# Mutating a nanobody against the thioesterase YigI

The target is the medium/long-chain acyl-CoA thioesterase YigI from Rhodococcus.

Target sequence: MRRAQLVSTDGGIVEVRLSNRPELRQQHGFVHGGVISYLADNAVTFAGGIALGGDAVTAHCTVDFARPATGEYLIARAHAVSSTRNQAVCHCTVYSIDGDTERIVAVAQGTVVTARTS

Starting nanobody, numbered sequentially along the chain: EVQLVESGGGLVQPGGSLRLSCAASGFTFSDYYMSWVRQAPGKGLEWIGRIDTGGSTSYNPSLKSLVTISRDNSKNTLYLQMNSLRAEDTATYYCARANTITLEELGLEITYPAYWGQGTTVTVSS

Every structure and every effect on binding described here is predicted by computer, not measured.

## Step 1: Leucine 106 to glutamate

The binder's Leu106 sits in the CDR3 loop, where it only grazes the target's Leu18 and Tyr38. Changing it to glutamate puts a negative charge in place of a hydrocarbon side chain.

The mutation is predicted to be damaging, so the starting design remains the running best. The nanobody docks differently, with Glu106 hydrogen bonding to the target's Thr9. The new bond belongs to a different arrangement of the whole interface, apparently a less favorable one.

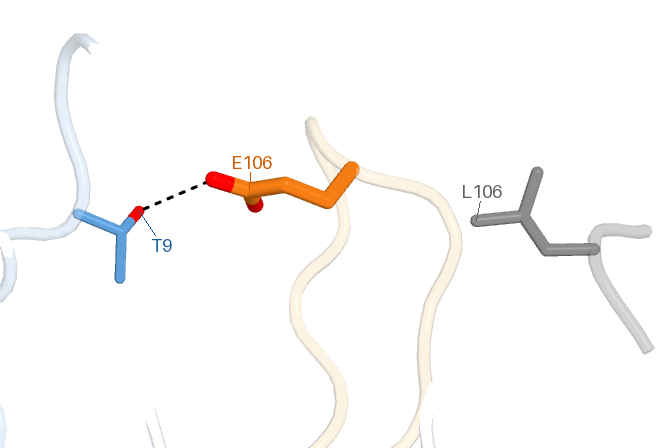
Leucine 106 to glutamate near the target's Thr9, with the old binder laid onto the new pose, the old side chain in gray, the new one in orange and the target in blue. Only one of the repeated predictions is pictured each time, with dashes for its possible hydrogen bonds; a bond that most other predictions lack is treated as absent in the text.

## Step 2: Serine 58 to tyrosine, isoleucine 110 to leucine, threonine 111 to lysine

In the binder's CDR2, Ser58 hydrogen bonds to the target's Glu15 and Arg77. In CDR3, Ile110 rests against the target's Val16 and Phe46, and Thr111 pairs its backbone with that of the target's Glu15.

Together, the three mutations are predicted to be severely damaging, and none is kept. The variant cannot be placed reliably on the target. Tyrosine may crowd a spot suited to serine, leucine may have the wrong shape, or lysine may bring an unwelcome charge, but this step cannot separate those possibilities.

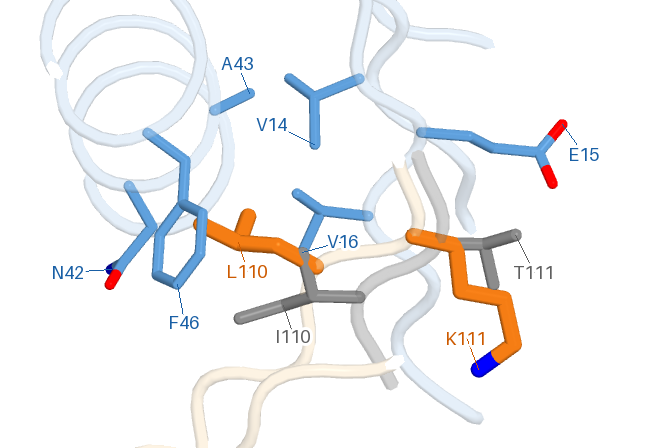
Isoleucine 110 to leucine and threonine 111 to lysine, laid onto the earlier design's pose near the target's Glu15, Val16 and Phe46.

## Step 3: Arginine 50 to lysine

Arg50, in the binder's CDR2, forms a salt bridge with the target's Glu15. Lysine keeps the positive charge on a shorter side chain.

This swap is predicted to be damaging, and arginine stays. Lys50 lies against Glu15 and still makes the salt bridge, but the binder's Ser58 loses its hydrogen bond to that glutamate. Arginine's broad, flat tip may organize this polar cluster better than lysine's single amino group.

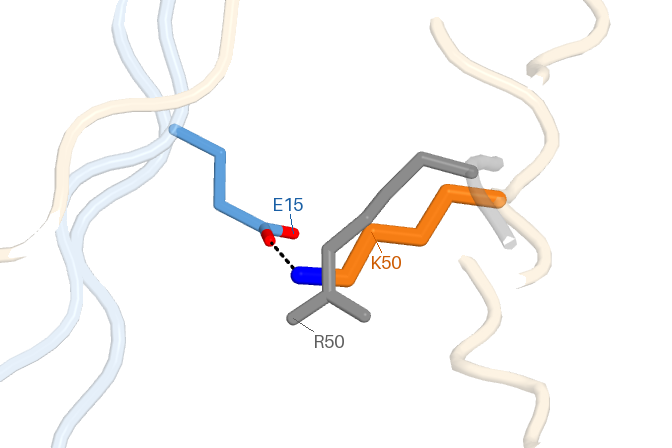
Arginine 50 to lysine beside the target's Glu15.

## Step 4: Tyrosine 112 to leucine

The CDR3 residue Tyr112 leans on the target's Val14 and Ile50. Leucine offers this hydrophobic patch a smaller side chain with no ring.

The predicted effect is strongly damaging, and the running best is unchanged. No dependable binding arrangement emerges, so there are no new contacts to read. The patch probably needs the reach or flat face of the ring, which hydrophobicity alone does not supply.

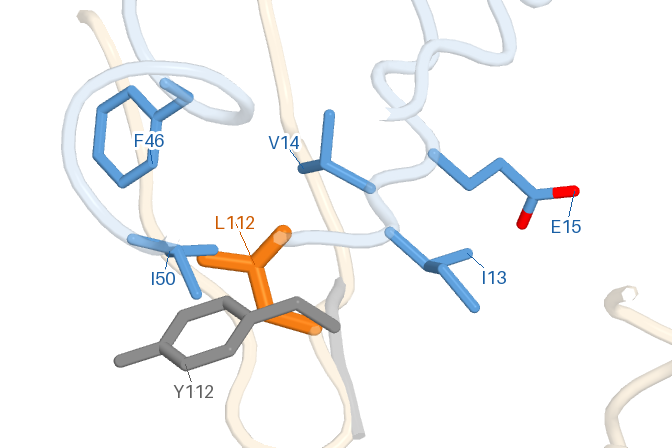
Tyrosine 112 to leucine, laid onto the earlier design's pose near the target's Val14, Phe46 and Ile50.

## Step 5: Threonine 111 to isoleucine

The binder's Thr111 meets the target's Glu15 through a hydrogen bond between their backbones. Isoleucine, like threonine, branches at the beta carbon, but it has no hydroxyl group.

The change is predicted to be advantageous, and this variant becomes the running best. The backbone bond persists, and the new contacts gather around the target's Arg17: the binder's Tyr33 hydrogen bonds to it and Glu109 settles against it, although the binder's Arg50 now brings a like charge close. Isoleucine favors an extended backbone, so it may steady CDR3 along the target strand that carries Glu15 and Arg17.

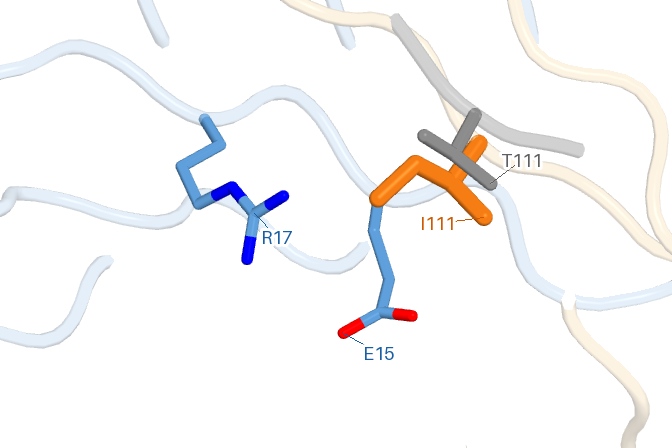
Threonine 111 to isoleucine alongside the target's Glu15 and Arg17.

## Step 6: Leucine 108 to isoleucine, isoleucine 111 to threonine, proline 113 to valine

All three mutations fall in CDR3. Leu108 occupies a pocket formed by the target's Val16, Leu18, Tyr38 and Asn42. Ile111 holds the backbone bond to the target's Glu15, and Pro113 sits against the target's Ile13.

The combination is predicted to be very damaging and is dropped. The binder's position on the target becomes uncertain. Restoring threonine undoes the previous mutation, while the others alter the shape presented to the pocket and remove proline's backbone restraint. Any of them could contribute.

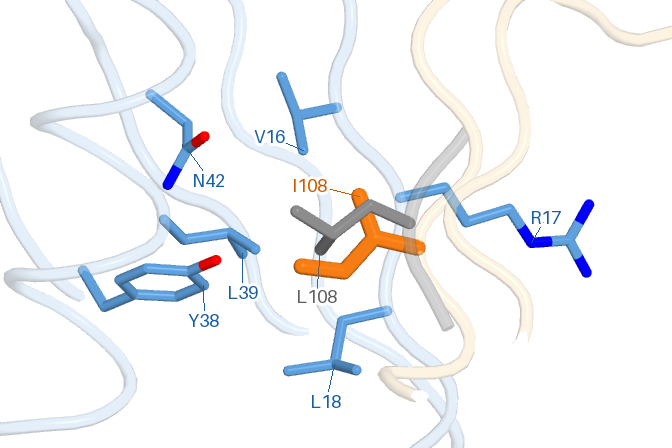
Leucine 108 to isoleucine among the target's Val16, Leu18, Tyr38 and Asn42.

## Step 7: Tyrosine 115 to leucine

Tyr115 lies at the end of the binder's CDR3 and has no consistent contact with the target.

Replacing it with leucine is predicted to be strongly damaging, so tyrosine is retained. Leu115 touches the target's Gln5, but the nanobody shifts and its Pro113 comes away from the target's Ile13. The tyrosine may support the loop's shape from within the binder, a role that interface contacts would not reveal.

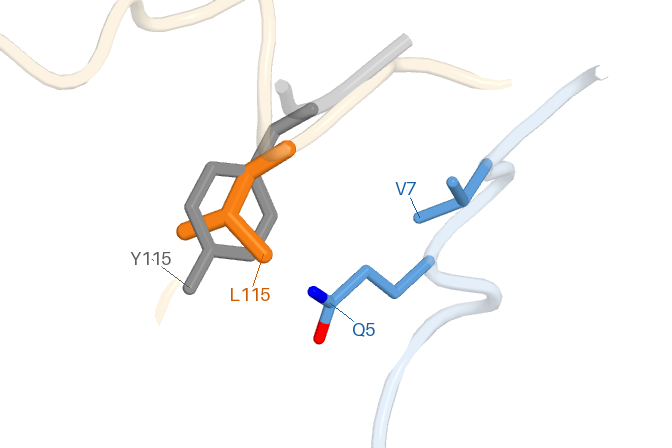
Tyrosine 115 to leucine near the target's Gln5 and Val7.

## Step 8: Tyrosine 33 to glutamate, asparagine 99 to glutamine, leucine 106 to valine

In the running best, Tyr33 of CDR1 hydrogen bonds to the target's Arg17. In CDR3, Asn99 makes no lasting target contact, and Leu106 brushes the target's Leu18 and Tyr38.

This set is predicted to be highly damaging and is not carried forward. Neither Glu33 nor Gln99 engages the target steadily. Val106 rests on the target's Tyr38 and the binder's Tyr115 reaches the target's Ala4, but the binder's Arg50 and Glu109 lose their close fit against the target's Glu15 and Arg17, respectively. A loosened polar cluster is a plausible cause, though no single mutation can be blamed.

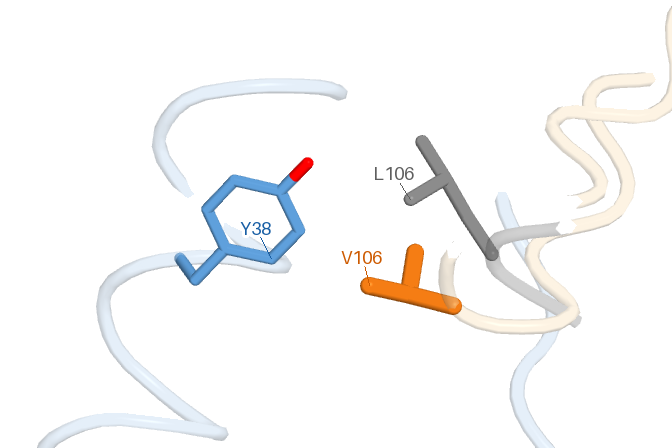
Leucine 106 to valine beside the target's Tyr38.

## Step 9: Leucine 108 to valine

The binder's Leu108 reaches between a target strand, bearing Val16 and Leu18, and a target helix, bearing Tyr38 and Asn42. Valine is one carbon shorter.

Shortening this side chain is predicted to be severely damaging, and the running best stands. Val108 only skims the target's Val16, Arg17, Leu18 and Tyr38. Elsewhere, the binder's Lys64 gains a hydrogen bond to the backbone of the target's Asp100, and Leu106 moves against the target's Tyr38. These gains seem unable to compensate for an underfilled pocket.

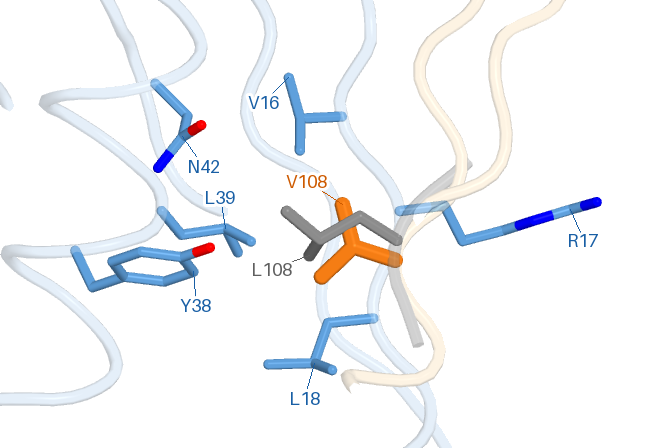
Leucine 108 to valine among the target's Val16, Arg17, Leu18, Tyr38 and Asn42.

## Step 10: Leucine 108 to methionine

Here the binder's Leu108, seated among the target's Val16, Leu18, Tyr38 and Asn42, gives way to a longer, unbranched side chain.

Methionine is predicted to be advantageous and joins Ile111 in the running best. It keeps the same pocket partners, while the binder's Leu106 gains contact with the target's Tyr38 and the framework's Gln118 with the target's Arg2. Being flexible and hydrophobic, methionine probably adapts to the pocket better than leucine does.

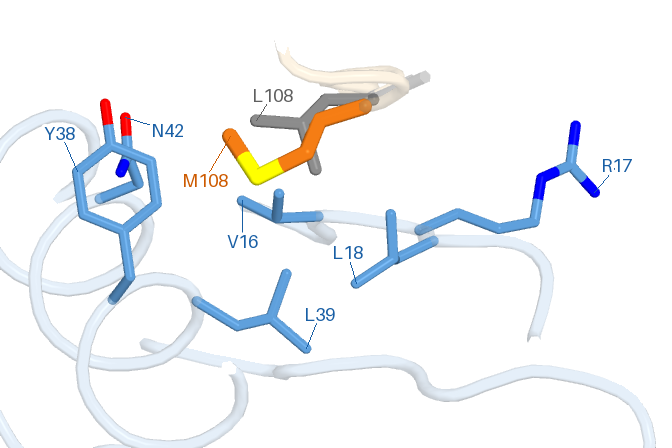
Leucine 108 to methionine among the target's Val16, Leu18, Tyr38, Leu39 and Asn42.

## Step 11: Aspartate 52 to tyrosine

Asp52, in the binder's CDR2, makes a salt bridge with the target's Arg17. Tyrosine replaces the small acid with a large, neutral ring.

The prediction is that this is very damaging, so aspartate remains. Tyr52 hydrogen bonds to the target's Glu15 and lies against Arg17, and the binder's Ile111 and Pro113 pick up contacts too. However, the salt bridge is gone, along with the binder's Tyr33 bond to Arg17 and its Trp47 contact with Glu15. The charge pairing appears to be worth more than the added packing.

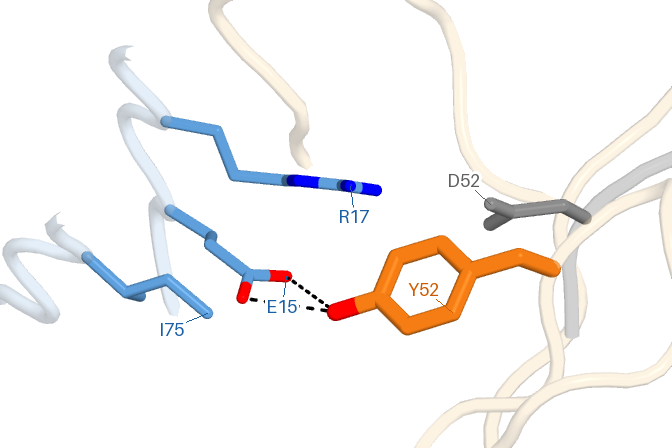
Aspartate 52 to tyrosine near the target's Glu15, Arg17 and Ile75.

## Step 12: Glycine 26 to serine, leucine 106 to glutamate, isoleucine 110 to valine

Gly26, in CDR1, has no regular contact with the target. In CDR3, Leu106 now rests on the target's Tyr38, and Ile110 on the target's Val16 and Phe46.

The trio is predicted to be advantageous, and all three enter the running best. Ser26 still makes no steady contact. Glu106 lies against Tyr38 and hydrogen bonds to it, Val110 keeps isoleucine's partners, and the binder's Leu103 comes into contact with the target's Phe46.

Glutamate 106 alone is predicted to be damaging in step 1, so its effect may depend on the surrounding loop, which now includes Met108, Val110 and Ile111. The smaller valine may also make room for Leu103. The gain can only be credited to the group.

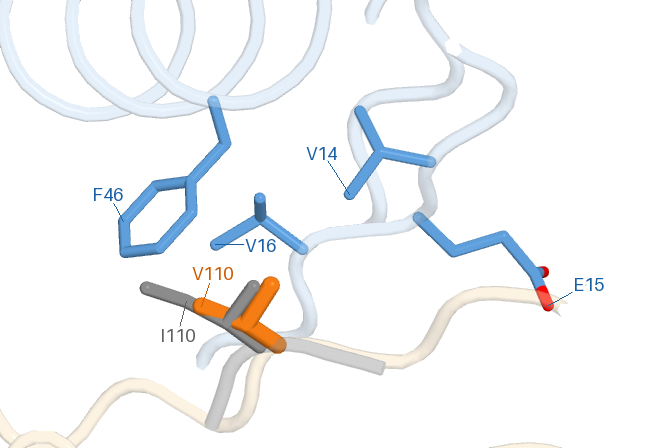
Isoleucine 110 to valine beside the target's Val14, Glu15, Val16 and Phe46.

## Step 13: Proline 113 to glutamate

The ring of the binder's Pro113 lies against the target's Ile13. Glutamate is charged and leaves the backbone more flexible.

A strongly damaging effect is predicted, and proline is kept. Glu113 hydrogen bonds to the backbone of Ile13, and the binder's Leu45 and Ile111 gain contacts. Meanwhile, its Tyr33 loses the bond to the target's Arg17, and its Trp47 and Arg50 no longer fit closely against the target's Glu15. Proline probably both covers a hydrophobic spot and holds the loop in a shape that keeps distant contacts aligned.

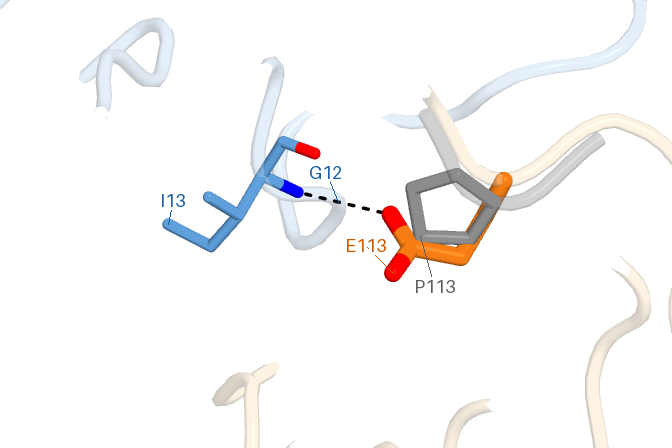
Proline 113 to glutamate next to the target's Gly12 and Ile13.

## Step 14: Methionine 108 to lysine

In the running best, Met108 is surrounded by the target's Val16, Leu18, Tyr38, Leu39 and Asn42. Lysine is similarly long and unbranched but ends in a positive charge.

This mutation is predicted to be severely damaging, leaving methionine in place. The modelled complex has no trustworthy arrangement. The likely reason is the cost of burying a charge in a largely hydrophobic pocket with no acidic partner.

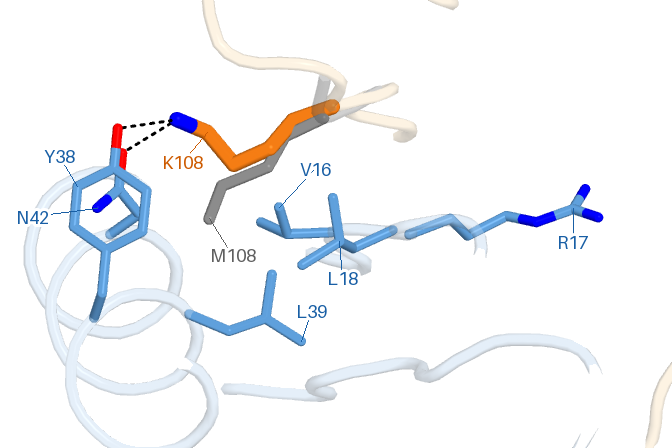
Methionine 108 to lysine among the target's Val16, Leu18, Tyr38, Leu39 and Asn42.

## Step 15: Aspartate 52 to glutamate

The binder's Asp52 pairs with the target's Arg17. Glutamate carries the same charge one carbon farther out.

The substitution is predicted to be tolerated, with essentially no change, and the running best keeps aspartate. Glu52 preserves the salt bridge, although the binder's Ser58 loses its hydrogen bond to the target's Glu15. Alongside step 11, this suggests that charge matters more here than exact length.

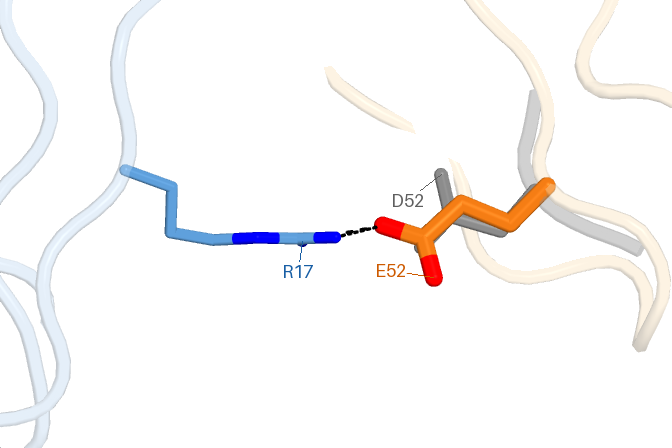
Aspartate 52 to glutamate beside the target's Arg17.

## The overall best design

The best design is the one from step 12, and its predicted binding is far better than that of the start, with a confidently modelled interface. It carries glycine 26 to serine, leucine 106 to glutamate, leucine 108 to methionine, isoleucine 110 to valine and threonine 111 to isoleucine.

Final sequence: EVQLVESGGGLVQPGGSLRLSCAASSFTFSDYYMSWVRQAPGKGLEWIGRIDTGGSTSYNPSLKSLVTISRDNSKNTLYLQMNSLRAEDTATYYCARANTITLEEEGMEVIYPAYWGQGTTVTVSS

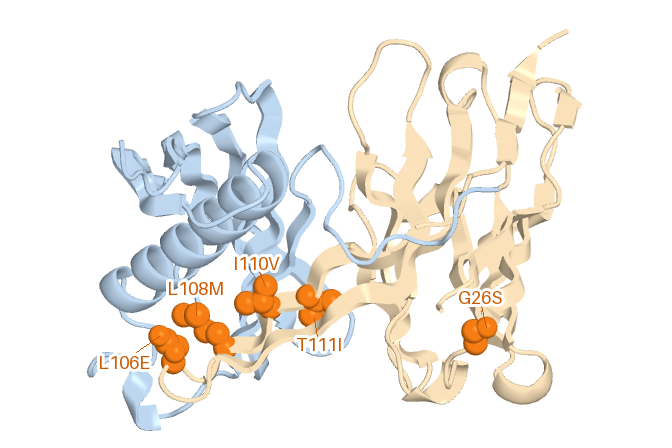
The whole final complex, with the target in pale blue, the binder in pale orange and the side chains that differ from the start as orange spheres.

## What this target wants from a binder

The predictions favor a CDR3 that runs along the target's strand, with binder positions 109 and 111 bonding backbone to backbone with the target's Arg17 and Glu15. Isoleucine suits position 111 better than threonine. Position 108 calls for a long, uncharged, hydrophobic side chain, with methionine ahead of leucine. The binder's aromatic Tyr112 is favored over the target's Val14 and Ile50, and its rigid Pro113 over the target's Ile13, which the framework's Val37 and Trp47 also cover. Valine or isoleucine at 110 meets the target's Val16 and Phe46, while glutamate at 106 is supported only in combination with other mutations.

Beside this loop, the predictions favor complementary charges in CDR2: arginine at 50 for the target's Glu15, and either acid at 52 for the target's Arg17. Hydrogen bonds from the binder's Tyr33 and Ser58 complete that cluster.

They argue against a short or charged residue at binder position 108, leucine in place of Tyr112 or Tyr115, glutamate at 113, and a bulky neutral ring at 52. Several disfavored variants gain new contacts, so an added contact is best judged by what happens to the rest of the modelled interface.